# Side-chain swaps in a minibinder against a MarR-type protein

The target is an HTH marR-type domain-containing protein from Actinomycetota.

Target sequence: MTTDKGWLSDAEQQAWRTHLDVSRLLMYQLERDLQPFGLTNYDYEILVNLSESPERRVRMSELADRTRQSKSRLSHQITRMEKAGLVRRESCESDKRGLFAVLTDQGWETMRGVAPHHVASVRRHFIDLLSPQALEEVQKSLATVAEHLHAVHDR

Starting binder sequence: SLEGMSPEELAKYLEKELKKAIKKAKKNKKKGGDKEEEDEIFERFFELFLMLSGVTAAARKAGNNALAEKIFDEQDKLAKEYLEILNQ

All structures and binding effects here are computed rather than measured.

## 1. Lysine 80 to glutamine

Swapping lysine 80 to glutamine, in binder helix 3, is predicted to be neutral. The lysine only grazes target His117, whereas glutamine hydrogen-bonds to it, but the new bond brings no evident gain. The starting design remains our reference.

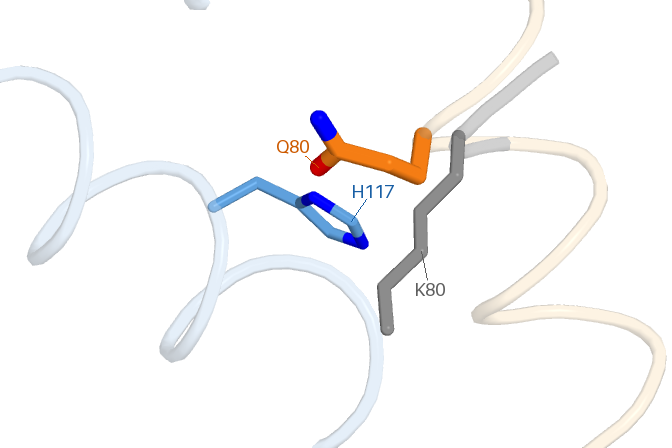
Lysine 80 (gray) to glutamine (orange), with target His117 in blue. Throughout, dashed lines are the polar contacts of just the one model drawn; the description keeps to bonds found in a majority of the models.

## 2. Phenylalanine 46 to methionine

With phenylalanine 46 changed to methionine in helix 2, the design is predicted to bind much worse. The ring lies against target Phe37 and Gly38, while the mutant cannot be placed reliably. Perhaps a long, flexible chain fits this spot poorly.

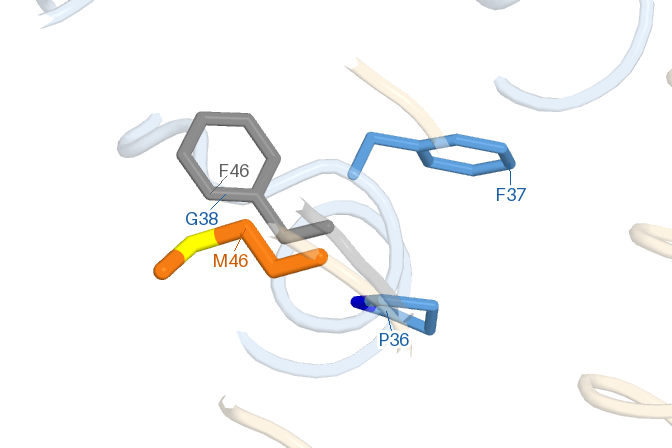
Phenylalanine 46 to methionine, with target Pro36, Phe37 and Gly38.

## 3. Phenylalanine 45 to methionine

Next door, phenylalanine 45 to methionine scores below the reference. The original ring hardly reaches target Pro36, and the mutant has no dependable pose, so the contacts do not explain the loss.

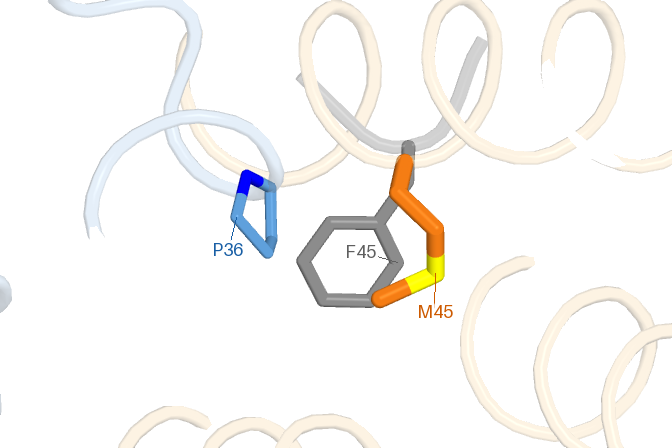
Phenylalanine 45 to methionine, beside target Pro36.

## 4. Phenylalanine 49 to histidine

Changing phenylalanine 49 to histidine, also in helix 2, makes the modelled interaction far weaker. Phenylalanine covers a nonpolar patch formed by target Phe37, Gly113 and Val114. The mutant's placement is uncertain, but burying a polar imidazole there would probably be costly.

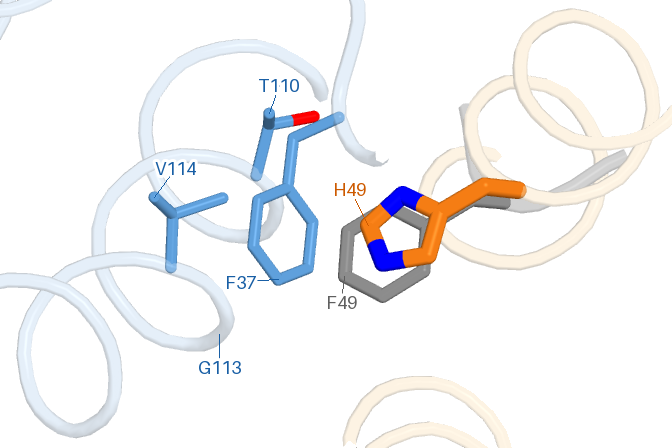
Phenylalanine 49 to histidine, among target Phe37, Thr110, Gly113 and Val114.

## 5. Glutamate 69 to tyrosine

In helix 3, glutamate 69 to tyrosine is predicted to be deleterious. The glutamate forms a salt bridge with target Arg112, which an uncharged phenol cannot reproduce. That is the likely cause, though there is no trustworthy mutant pose to check.

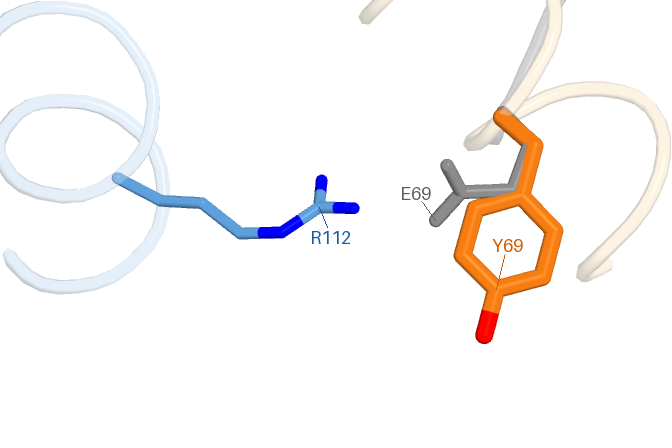
Glutamate 69 to tyrosine, laid onto the earlier design's pose, with target Arg112.

## 6. Phenylalanine 46 to serine

Taking phenylalanine 46 to serine improves predicted binding, and this mutant becomes the reference. Serine gives up target Gly38 but still touches Phe37, and its backbone now hydrogen-bonds to that of target Pro36. A short side chain may let the main chains approach in a way that neither phenylalanine nor methionine allows.

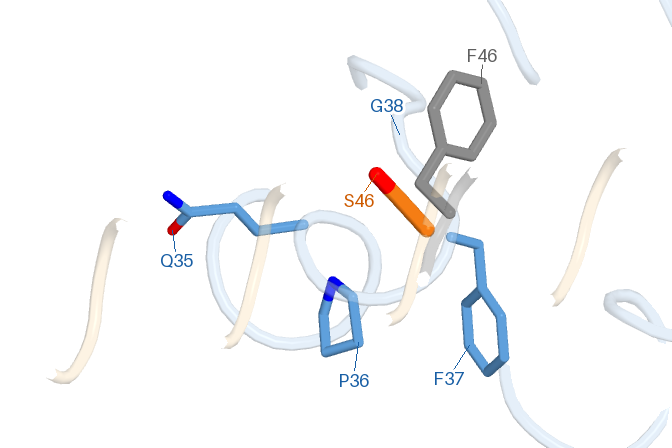
Phenylalanine 46 to serine, with target Gln35, Pro36, Phe37 and Gly38.

## 7. Phenylalanine 42 to leucine and asparagine 87 to glutamine

This mutant combines phenylalanine 42 to leucine in helix 2 with asparagine 87 to glutamine in helix 3. It is predicted to bind much better, and both swaps are carried forward.

Leucine preserves the ring's contacts with target Gln35 and Pro36. Asparagine only brushes target Gln29, Asp33 and Arg124, whereas glutamine, a methylene longer, lies against Arg124 and hydrogen-bonds to it. The extra reach plausibly helps, but neither swap is tested alone, so the credit belongs to the pair.

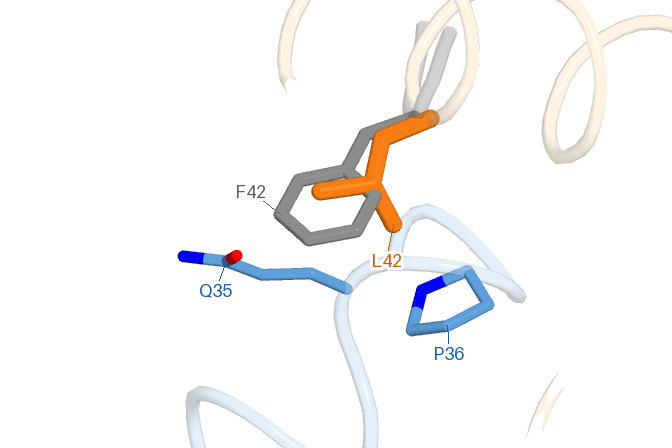
Phenylalanine 42 to leucine, beside target Gln35 and Pro36.

## 8. Phenylalanine 45 to valine and serine 53 to threonine

Pairing phenylalanine 45 to valine with serine 53 to threonine, both in helix 2, leaves predicted binding essentially unchanged, and neither is kept. Valine still rests on target Pro36. Threonine retains serine's contacts with target Glu109 and Thr110 and adds a hydrogen bond to the latter.

Elsewhere, binder Ala57 picks up target Gln106, but binder Ser46 loses target Phe37, and binder Phe49 loses target Gly113 and Val114. The gains and losses may cancel.

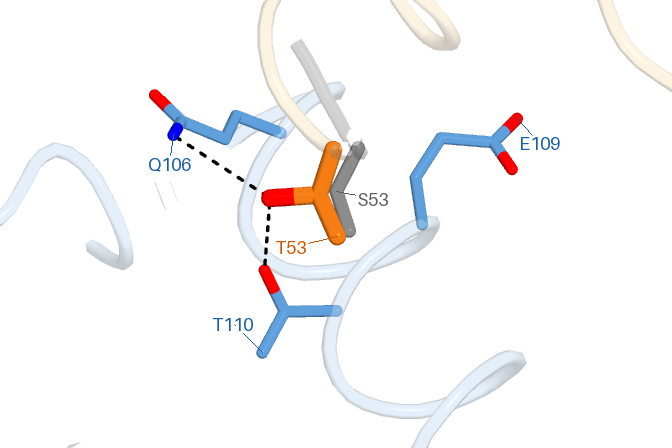
Serine 53 to threonine in the double mutant, with target Gln106, Glu109 and Thr110.

## 9. Serine 53 to threonine

On its own, serine 53 to threonine scores below the reference. Threonine again meets target Glu109 and Thr110, now without the hydrogen bond. Binder Ser46 and Phe49 suffer the same losses as before, although binder Ala57, Arg60 and Leu86 gain contacts.

The added methyl may nudge the helix off the nonpolar patch. Comparing the two mutants suggests that Val45 offsets this cost.

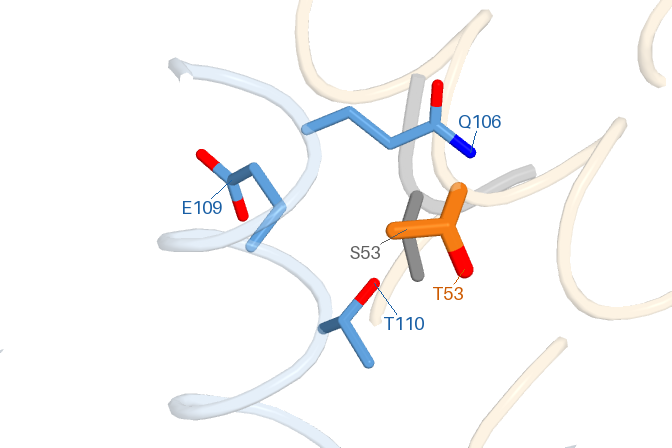
Serine 53 to threonine alone, with target Gln106, Glu109 and Thr110.

## 10. Leucine 86 to tryptophan

Near the end of helix 3, leucine 86 to tryptophan is predicted to be beneficial and joins the reference. Leucine scarcely reaches target Pro36. Tryptophan spreads over target Arg32, Gln35 and Pro36, and hydrogen-bonds with Arg32 through the backbone on each side. The broad indole apparently more than repays the loss of packing between binder Ser46 and target Pro36.

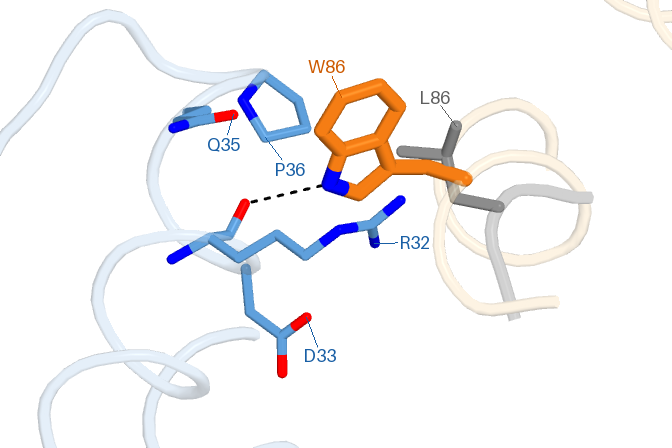
Leucine 86 to tryptophan, with target Arg32, Asp33, Gln35 and Pro36.

## 11. Lysine 80 to glutamine

Repeated in this background, lysine 80 to glutamine scores level with the reference, so lysine stays. This time lysine rests against target His117 and glutamine only skims it. The closer contact has switched sides, suggesting that it matters little.

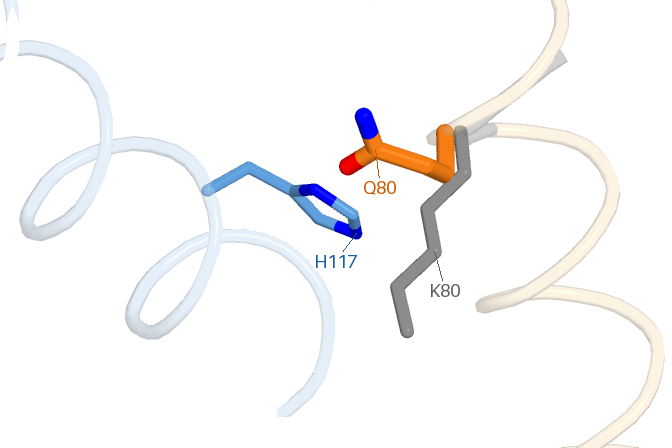
Lysine 80 to glutamine, beside target His117.

## 12. Tryptophan 86 to glutamate

When tryptophan 86 goes to glutamate, the modelled interaction gets weaker. Glutamate makes no lasting target contact, forfeiting the packing and hydrogen bonding around target Arg32, while binder Ser46 trades target Phe37 for Pro36. A negative charge near an arginine seems a poor substitute for a ring that covers the surface.

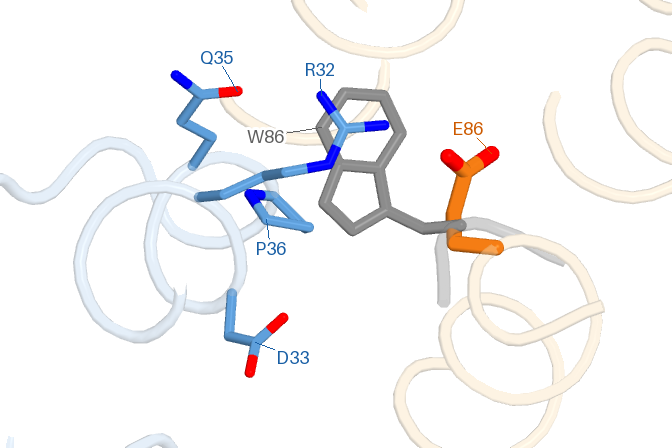
Tryptophan 86 to glutamate, with target Arg32, Asp33, Gln35 and Pro36.

## 13. Alanine 57 to glutamate

Alanine 57 to glutamate, in helix 2, sharply reduces predicted binding. Alanine's methyl sits against target Asp105. Glutamate touches both Asp105 and Glu109, bringing its carboxylate close to the aspartate's. Binder Leu50 also loses target Thr110, and binder Ser53 loses its Glu109 contact and Thr110 hydrogen bond. Repulsion and bulk probably pry this stretch apart.

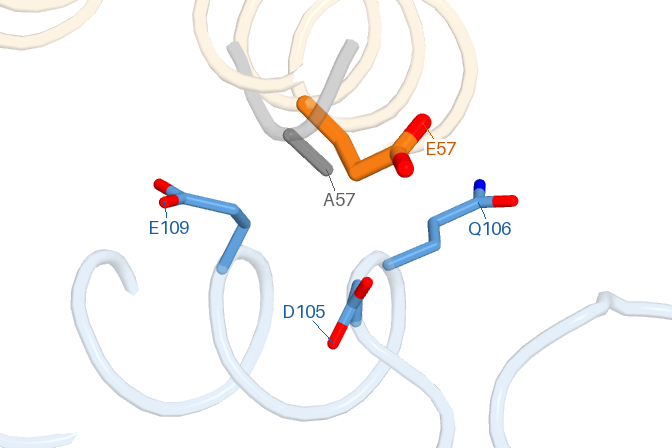
Alanine 57 to glutamate, with target Asp105, Gln106 and Glu109.

## 14. Tyrosine 82 to glutamine

The helix 3 swap of tyrosine 82 to glutamine is predicted to be neutral and is not retained. The ring's contact with target Pro36 mostly disappears, binder Leu42 leaves target Gln35, and binder Ser53 loses its hydrogen bond. In apparent compensation, binder Ser46 regains its backbone bond to Pro36, and binder Leu50 meets target Ala84 and Leu86.

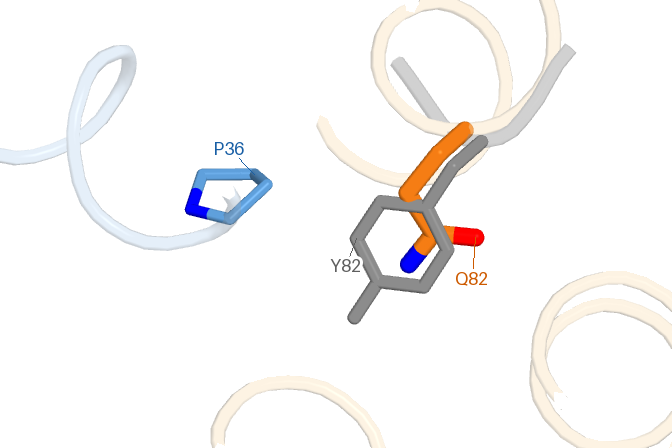
Tyrosine 82 to glutamine, beside target Pro36.

## 15. Leucine 50 to threonine and alanine 57 to histidine

Together, leucine 50 to threonine and alanine 57 to histidine, both in helix 2, score far below the reference. Leucine contacts target Thr110 and bonds through its backbone to Gln106, whereas threonine merely grazes target Phe37. Histidine reaches target Glu109 as well as Asp105.

Binder Ser53 loses the same contacts as with Glu57, and binder Ser46 leaves Phe37, though binder Gln87 gains a hydrogen bond to target Asp33. Crowding at 57 and lost packing at 50 are both plausible, and cannot be separated here.

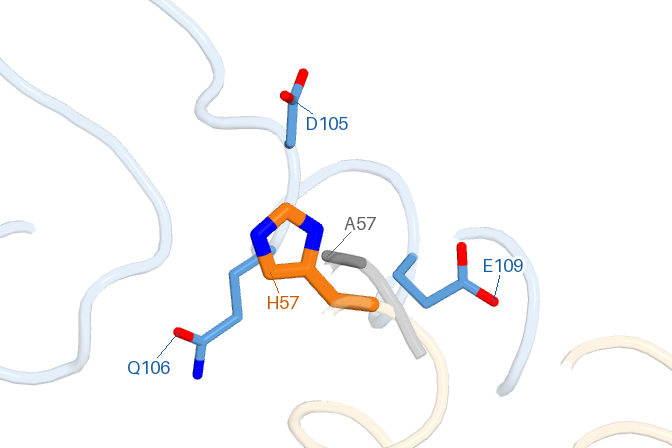
Alanine 57 to histidine, with target Asp105, Gln106 and Glu109.

## What the predictions favor

The best design is mutant 10, carrying Leu42, Ser46, Trp86 and Gln87. Its interface is modelled with confidence, and it is predicted to bind much better than the start.

Final binder sequence: SLEGMSPEELAKYLEKELKKAIKKAKKNKKKGGDKEEEDEILERFSELFLMLSGVTAAARKAGNNALAEKIFDEQDKLAKEYLEIWQQ

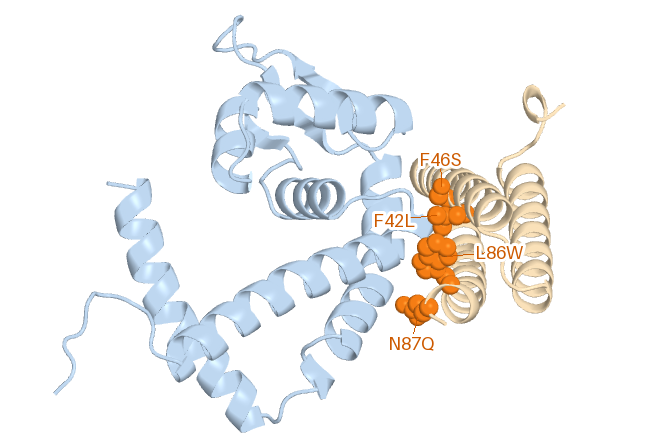
The final complex, with the target pale blue, the binder pale orange and side chains that differ from the start as orange spheres.

The predictions favor a nonpolar center, with binder Phe49 over target Phe37, Gly113 and Val114, and Leu50 against target Thr110. Along the target's Arg32 to Phe37 stretch, they prefer a small serine at binder position 46 and a broad tryptophan at 86. Binder Leu42 and Gln87 are favored as a pair, the glutamine reaching target Arg124. Salt bridges join binder Glu69 to target Arg112 and binder Arg60 to target Glu109, though only the former is probed.

Binder positions 80 and 82 tolerate glutamine, while 53 and 57 appear best kept small. The predictions argue against methionine at 45 or 46, a polar ring at 49, losing the acid at 69, glutamate at 86, and especially a negative charge at 57, facing target Asp105.